Researcher: The target is the acyl-coenzyme A thioesterase THEM4 from Lachnospiraceae, possibly one domain of it: MTEKVQFKHCFVCGPENPIGLHVPIEEGDKKAWCRWTAGEDFAGYTNVLHGGIMASIMDDLMAHATYSLGIEVVTAHLEMDYKSPAYIGDELDCEAHVTDVGKGRSMRLEGTIYCGDRLVVQARSVMVIVAHFGEDKK

The starting binder is a nanobody: QVQLQESGGGLVQPGGSLRLSCAASGSSISFYRMGWYRQAPGKQRELVAAISSAGMTTYADSVKGRFTISRDNAKNTVYLQMNSLKPEDTAVYYCTAILLMSEPRYWGQGTQVTVSS

Predicted structure:
């Protein structure tokens, strides 16, 4: 597979979702990351980035971290620890990686969001394998 | 757990360069967020630069454009290239490593950098 897997209408990374975040996600071996600036349209409380926006970015990153394995996943569990606020205008460094490939169809991942050297989010997830790219056409 | 050992400090004239190294042992640094902090006499320890496991870098404003952090996971080593050094860069420089917030941040013993005529 020489091209990045992309879902056109994904709220986070989809290029064709007119209300999406359009996060530029990068992928490596069992990891994914992005740098993204919190826009004012994504506020919760005044001047504070909505925690749900950060959760959506983490969820999408955790799926992208599995794509080097040739698999499509769905989220079974996502745990978000909000360690400090993110403010509108903050430049966020977000990343996720696979920590454990279980015996069955599940995987565990971890991720973080930093603003500079300040930890904003620590996250963990369980993903379930639902397909293999290019192999499910039998 | 990881152990960190800094090297490459010394005395240098203003405008000069130094390259600091941080050799890690005990564990691979591949998933660690690595960094450099410094502490001048009578001052608080401050961030100089950090580099994520994915290679994303962050710099203090006072060093942007002059210092470059890098990592070589195969050698289990982190570097700080310091160019255009100024007297205010004089400090003890500490290498740091952190994996998770629930685990301790690891620190090296430090290496002295002195920028003086």
């Amino acid at each position: 597979m020489t091209e990045k897997v992309q879902f056109k209408h994904c709220f986070v990374c989809g290029p064709e979702n007119p209300i999406g975040l359009h996060v530029p996600i990068e992928e490596g071996d069992k990891k994914a990351w992005c740098r993204w600036t919190a826009g004012e349209d994504f506020a919760g409380y005044t001047n504070v980035l909505h925690g749900g926006i950060m959760a959506s970015i983490m969820d999408d990153l955790m799926a992208h971290a599995t794509y080097s394995l040739g698999i499509e996943v769905v989220t079974a569990h996502l745990e978000m620890d909000y360690k400090s606020p993110a403010y509108i205008g903050d430049e966020l460094d977000c990343e996720a990686h696979v920590t454990d490939v279980g015996k069955g169809r599940s995987m565990r991942l971890e991720g973080t969001i930093y603003c500079g050297d300040r930890l904003v989010v620590q996250a963990r997830s369980v993903m379930v394998i639902v397909a293999h790219f290019g192999e499910d056409k039998k | 757990q990881v152990q960190l050992q800094e090297s490459g400090g010394g005395l240098v004239q203003p405008g000069g360069s130094l390259r600091l190294s941080c050799a890690a042992s005990g564990s691979s640094i591949s998933f660690y967020r690595m960094g450099w902090y410094r502490q001048a006499p009578g001052k608080q320890r401050e961030l100089v630069a950090a580099i994520s496991s994915a290679g994303m870098t962050t710099y203090a404003d006072s060093v942007k454009g002059r210092f470059t952090i890098s990592r070589d996971n195969a050698k289990n080593t982190v570097y700080l290239q310091m160019n255009s050094l100024k007297p205010e860069d004089t400090a003890v420089y500490y290498c740091t490593a952190i994996l998770l917030m629930s685990e301790p941040r690891y620190w090296g013993q430090g290496t002295q950098v002195t920028v003086s005529s």

Where does it sit?

Modeller: The structures and outcomes here are all computed predictions, not assay measurements. Numbering is sequential along each chain, without an antibody scheme.

The site is mostly strands. In the binder's CDR2, Ala54 and Met56 lie against target Trp33, Ser52 and Ser53 hydrogen-bond to target Glu95, and the backbone bonds to target Lys31 and Arg35. In CDR1, Phe31 meets target His97 and Arg33 meets target Tyr114. Binder Arg33, Tyr37, Leu47 and Thr58 surround a target loop carrying Gly116 and Asp117.

Researcher: What does T57G, in CDR2, do?

Modeller: It is predicted to weaken binding. Binder Thr57 bonds to target Arg35 through its backbone. Glycine could too, but its flexibility may loosen the segment. The variant cannot be placed reliably, so that is an inference.

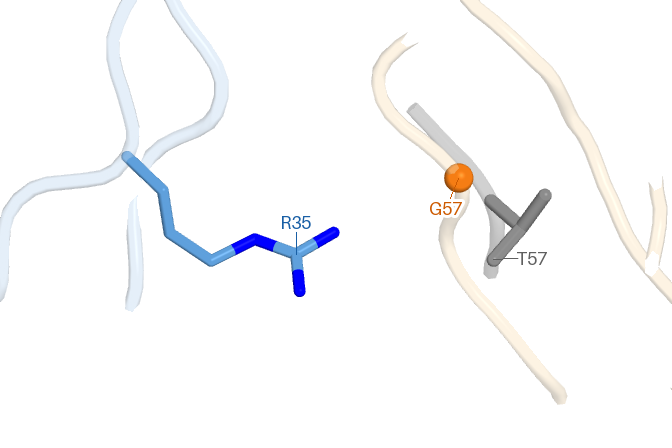
T57G near target Arg35, with the old side chain gray, the new one orange and target residues blue. Throughout, dashed lines are the polar contacts of just the one model drawn; the text goes by what most predictions agree on, which may be fewer bonds.

Researcher: And F31W/T58S, spanning CDR1 and CDR2?

Modeller: The pair underperforms the starting design in silico. Tryptophan adds bulk beside target His97, while serine removes a methyl group near target Gly116. There is no dependable pose, and either substitution could be responsible.

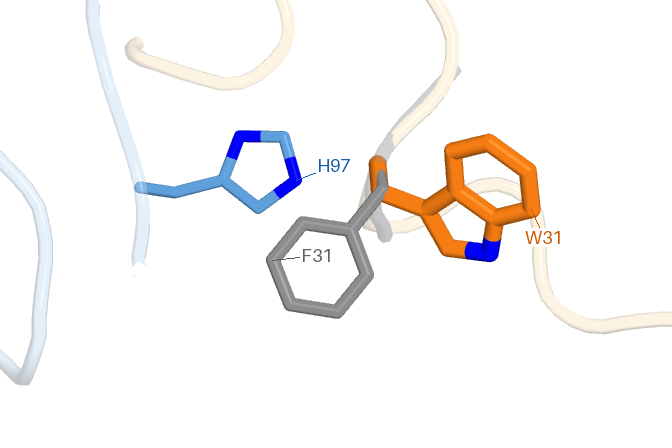
F31W near target His97, with the variant laid onto the earlier design's pose.

Researcher: What about I98V in CDR3?

Modeller: Predicted affinity increases, making this the current lead. Binder Ile98 only grazes target Tyr114, and the smaller valine makes no consistent target contact, so the contacts don't explain the gain.

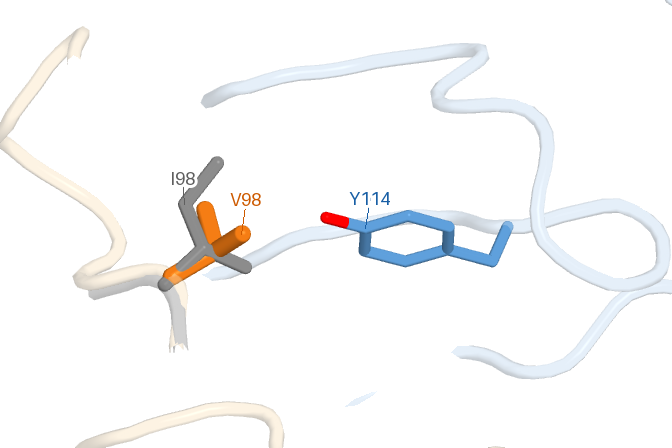
I98V beside target Tyr114.

Researcher: How does M56I, in CDR2, fare on that lead?

Modeller: It is predicted to bind far more weakly. Binder Met56 rests against target Trp33 and Asp93. Isoleucine branches near the backbone and may adapt less easily in this design, though the variant's placement is uncertain.

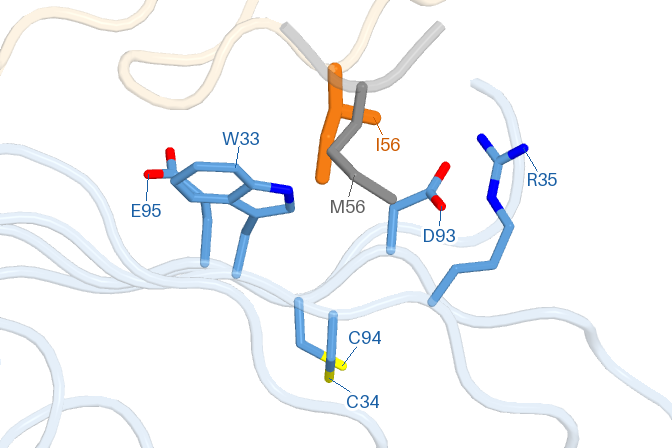
M56I among target Trp33, Arg35, Asp93 and Glu95.

Researcher: What happens with V98I/M101G, both in CDR3?

Modeller: Predicted affinity decreases sharply, and no clear pose emerges. One substitution undoes the earlier gain, and the other removes a side chain that lies against target Glu110 and Arg124. Both may contribute, but this trial cannot apportion the loss.

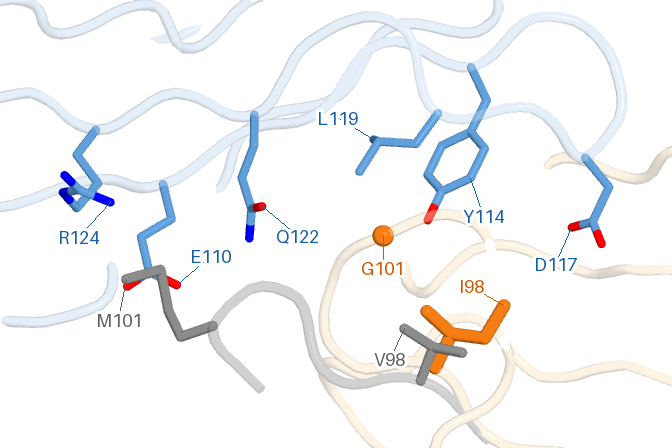
V98I/M101G laid onto the earlier design's pose, near target Glu110, Tyr114, Gln122 and Arg124.

Researcher: And F31L in CDR1?

Modeller: It is predicted to bind more tightly, and joins I98V in the current lead. Leucine touches target His97 just as phenylalanine does. A smaller, nonaromatic hydrophobic group may simply fit that spot better.

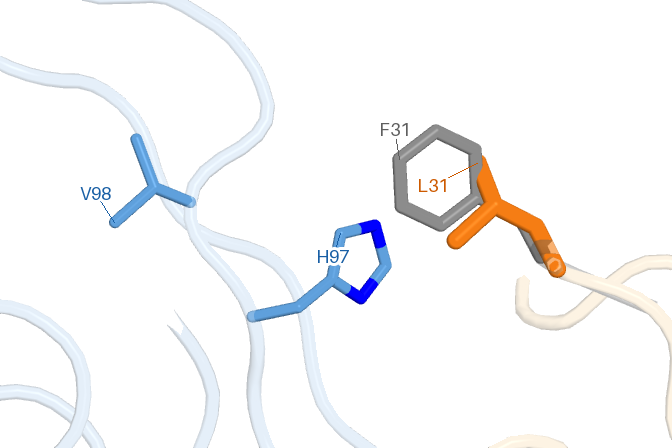
F31L beside the target's His97 and Val98.

Researcher: What does M56I do with binder Leu31 in place?

Modeller: It again greatly underperforms in silico. Isoleucine keeps methionine's contacts with target Trp33 and Asp93 but no longer reaches target Glu95. Binder Thr58 gains a hydrogen bond to target Asp93, apparently without compensating.

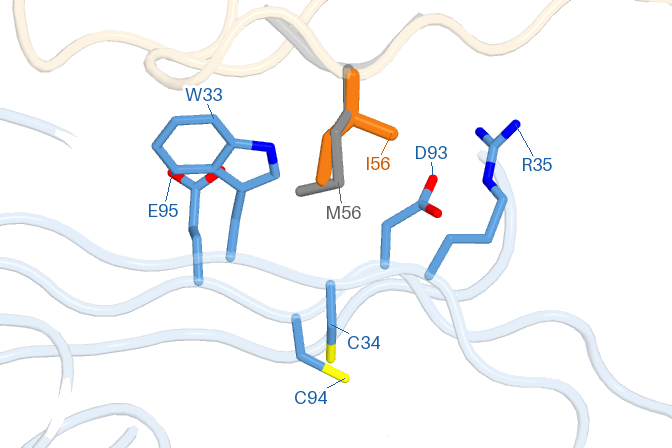
M56I with target Trp33, Asp93 and Glu95.

Researcher: How about S52D in CDR2?

Modeller: It is predicted to weaken binding greatly. Binder Ser52 hydrogen-bonds to target Glu95, and aspartate would put a negative charge beside that carboxylate. Repulsion is plausible, though there is no trustworthy pose to confirm it.

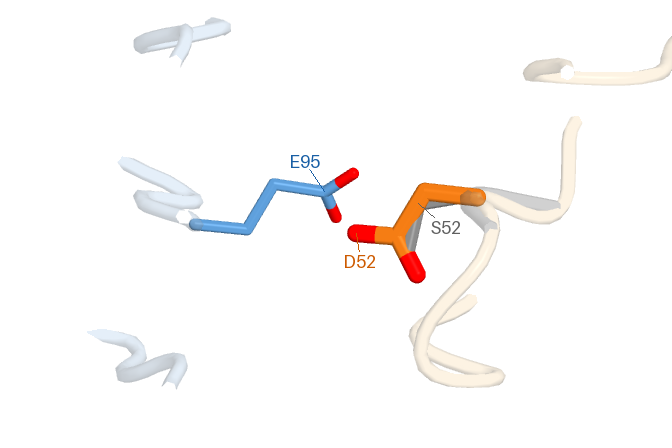
S52D near target Glu95, laid onto the earlier design's pose.

Researcher: And A50H, also in CDR2?

Modeller: Predicted affinity decreases steeply. Binder Ala50 just brushes target Asp117, whereas histidine presses against both it and Gly116. However, binder Arg33 loses its salt bridge to target Asp117, and binder Thr58 loses contact with target Gly116. The ring probably crowds out the loop's existing partners.

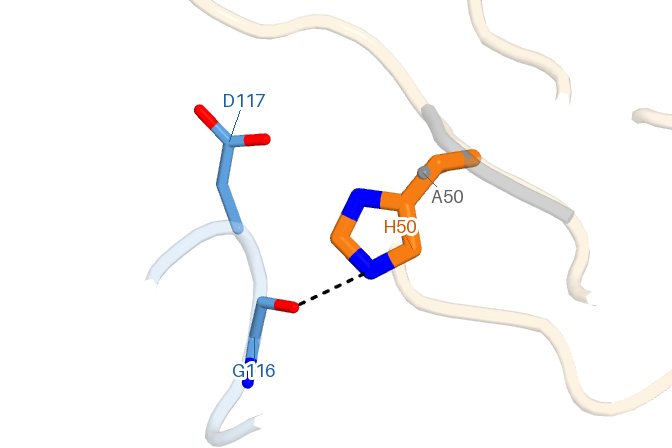
A50H beside target Gly116 and Asp117.

Researcher: What does M56S give?

Modeller: The variant is predicted to bind much more weakly. Its pose is unresolved, but a short, polar serine presumably cannot cover the surface that methionine spans across target Trp33, Asp93 and Glu95.

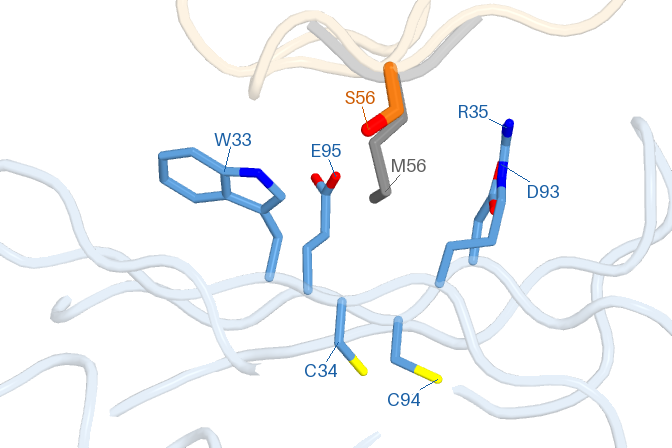
M56S laid onto the earlier design's pose, near target Trp33, Asp93 and Glu95.

Researcher: And T57P next door?

Modeller: It underperforms the current lead in silico by a wide margin. The backbone bond to target Arg35 survives, and binder Met56 now touches that arginine too. But binder Ser52 loses its hydrogen bond to target Glu95, and binder Arg105 its salt bridge to target Asp117. Taken with glycine, this suggests the segment prefers ordinary backbone geometry.

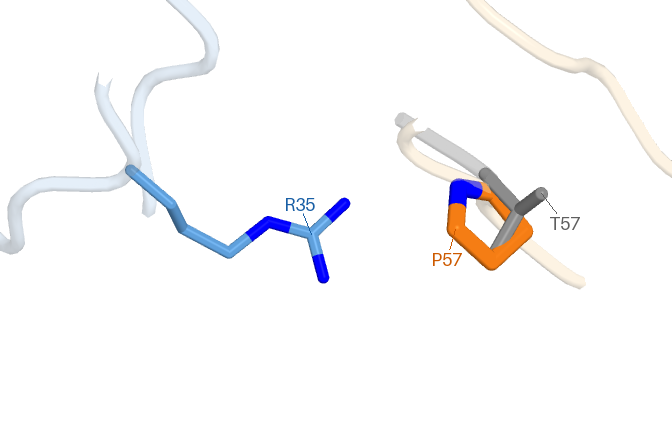
T57P beside target Arg35.

Researcher: What about M56I/P104E, in CDR2 and CDR3?

Modeller: The pair is predicted to bind far more tightly and becomes the current lead. Binder Ile56 touches target Trp33 and Asp93 but not Glu95, which also loses its hydrogen bond from binder Ser53. Neither proline nor glutamate at binder position 104 holds a lasting target contact. Nearby, though, binder Met101 gains a backbone hydrogen bond to target Gln122 and contact with target Arg124, while binder Glu103 meets target Lys83.

M56I alone underperforms on the same lead, so P104E makes the difference in that background, perhaps by freeing CDR3 from proline's constraint. Without a trial of P104E alone, whether isoleucine helps is unknown.

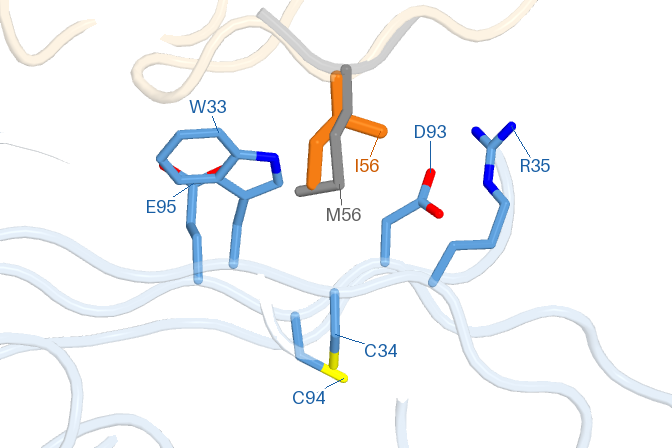
M56I beside target Trp33, Arg35, Asp93 and Glu95.

Researcher: How does T58V in CDR2 fare?

Modeller: It is predicted to strengthen binding and is carried forward. Valine replaces threonine's hydroxyl with a methyl, giving up a hydrogen bond to target Asp93 while staying against target Gly116. Binder Leu100 trades target Glu95 for Glu110, and binder Met101 trades target Arg124 for Ala123. The gain may reflect better nonpolar contact or these CDR3 shifts.

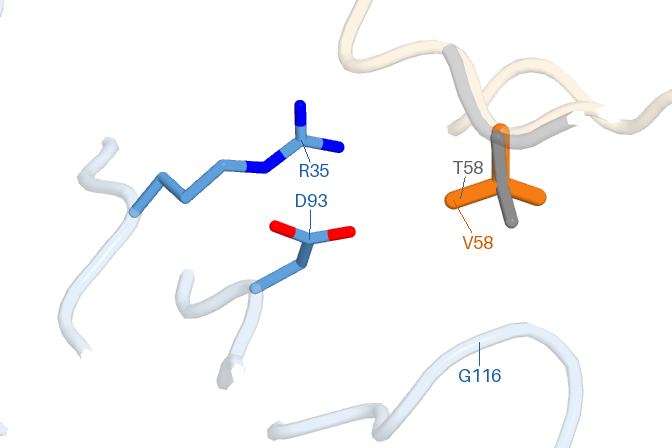
T58V among target Arg35, Asp93 and Gly116.

Researcher: And S102H in CDR3?

Modeller: Predicted affinity decreases. Histidine keeps serine's backbone hydrogen bond to target Gln122. Binder Met101 regains target Arg124, but binder Leu100 loses target Glu110, suggesting that the larger side chain nudges the loop.

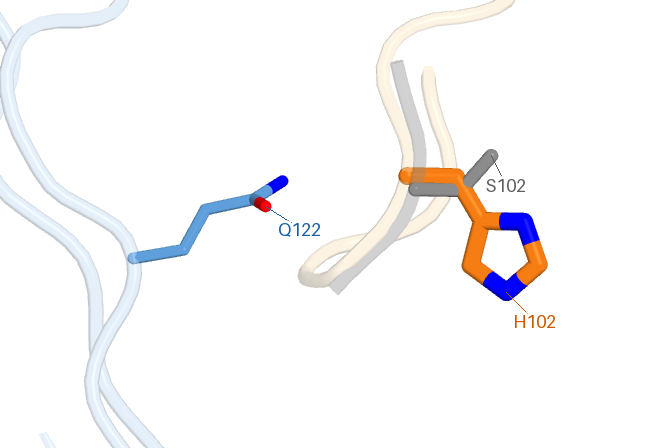
S102H beside target Gln122.

Researcher: What about S102Y?

Modeller: It is predicted to bind far more weakly than the current lead. Tyrosine only skims target Gln122, and the backbone bond is gone. Target Glu95 gains contact with binder Leu100 but loses a hydrogen bond to the backbone of binder Ala54. Both rings tried here seem harder to accommodate than serine.

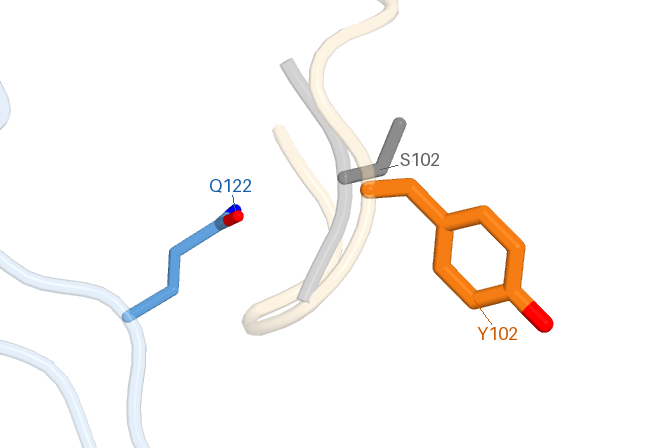
S102Y beside target Gln122.

Researcher: What does L31A do in CDR1?

Modeller: It underperforms in silico. Alanine seems too short to maintain leucine's contact with target His97. Binder Met101 picks up target Arg124, but binder Leu100 loses target Glu110, and binder Ser102 loses its bond to target Gln122.

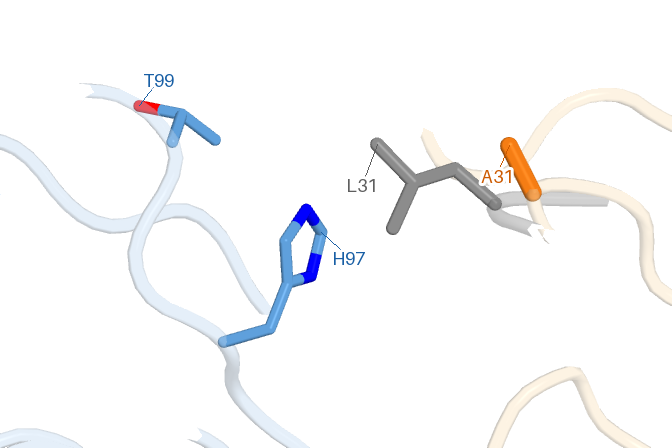
L31A near target His97 and Thr99.

Researcher: And I56V in CDR2?

Modeller: It is predicted to weaken binding. Valine still touches target Trp33 and Asp93, though with one carbon fewer it may cover them less fully. Farther away, binder Glu103 loses contact with target Leu119.

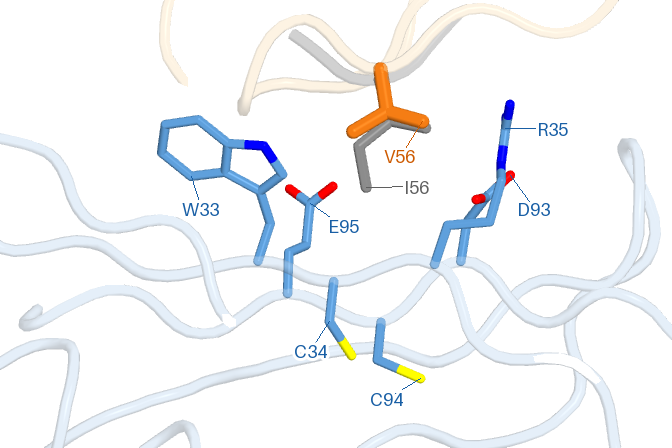
I56V among target Trp33, Asp93 and Glu95.

Researcher: Which design is best overall?

Modeller: The one carrying F31L/M56I/T58V/I98V/P104E, which has a confidently modelled interface and is predicted to bind far more tightly than the start.

Its sequence is: QVQLQESGGGLVQPGGSLRLSCAASGSSISLYRMGWYRQAPGKQRELVAAISSAGITVYADSVKGRFTISRDNAKNTVYLQMNSLKPEDTAVYYCTAVLLMSEERYWGQGTQVTVSS

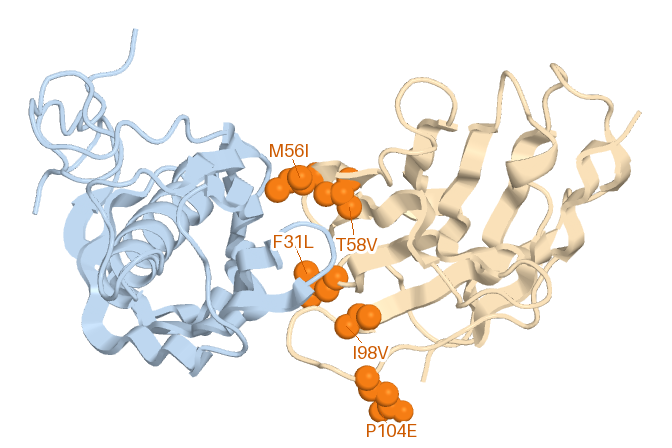
The whole final complex, with the target pale blue, the binder pale orange and side chains that differ from the start as orange spheres.

Researcher: So what does this target want from a binder?

Modeller: The predictions favor medium-sized hydrophobic side chains: leucine at binder position 31 against target His97, valine at 58 against target Gly116, and methionine or isoleucine at 56 against target Trp33, with isoleucine favored only alongside P104E.

The best model also keeps polar partners for charged residues. Binder Arg33, Tyr37 and Arg105 engage target Asp117, binder Ser52 bonds to target Glu95, and binder Glu103 forms a salt bridge with target Lys83. In CDR3, Leu100 covers target His97, Glu110 and Thr112, while the backbones of binder Met101 and Ser102 bond to target Gln122. Binder Val98 and Glu104 appear to help indirectly.

On the binder, the predictions argue against rings at 50 and 102, negative charge at 52, glycine or proline at 57, and short side chains at 31 and 56. They also favor judging substitutions in context, since one that underperforms alone can belong to the best combination.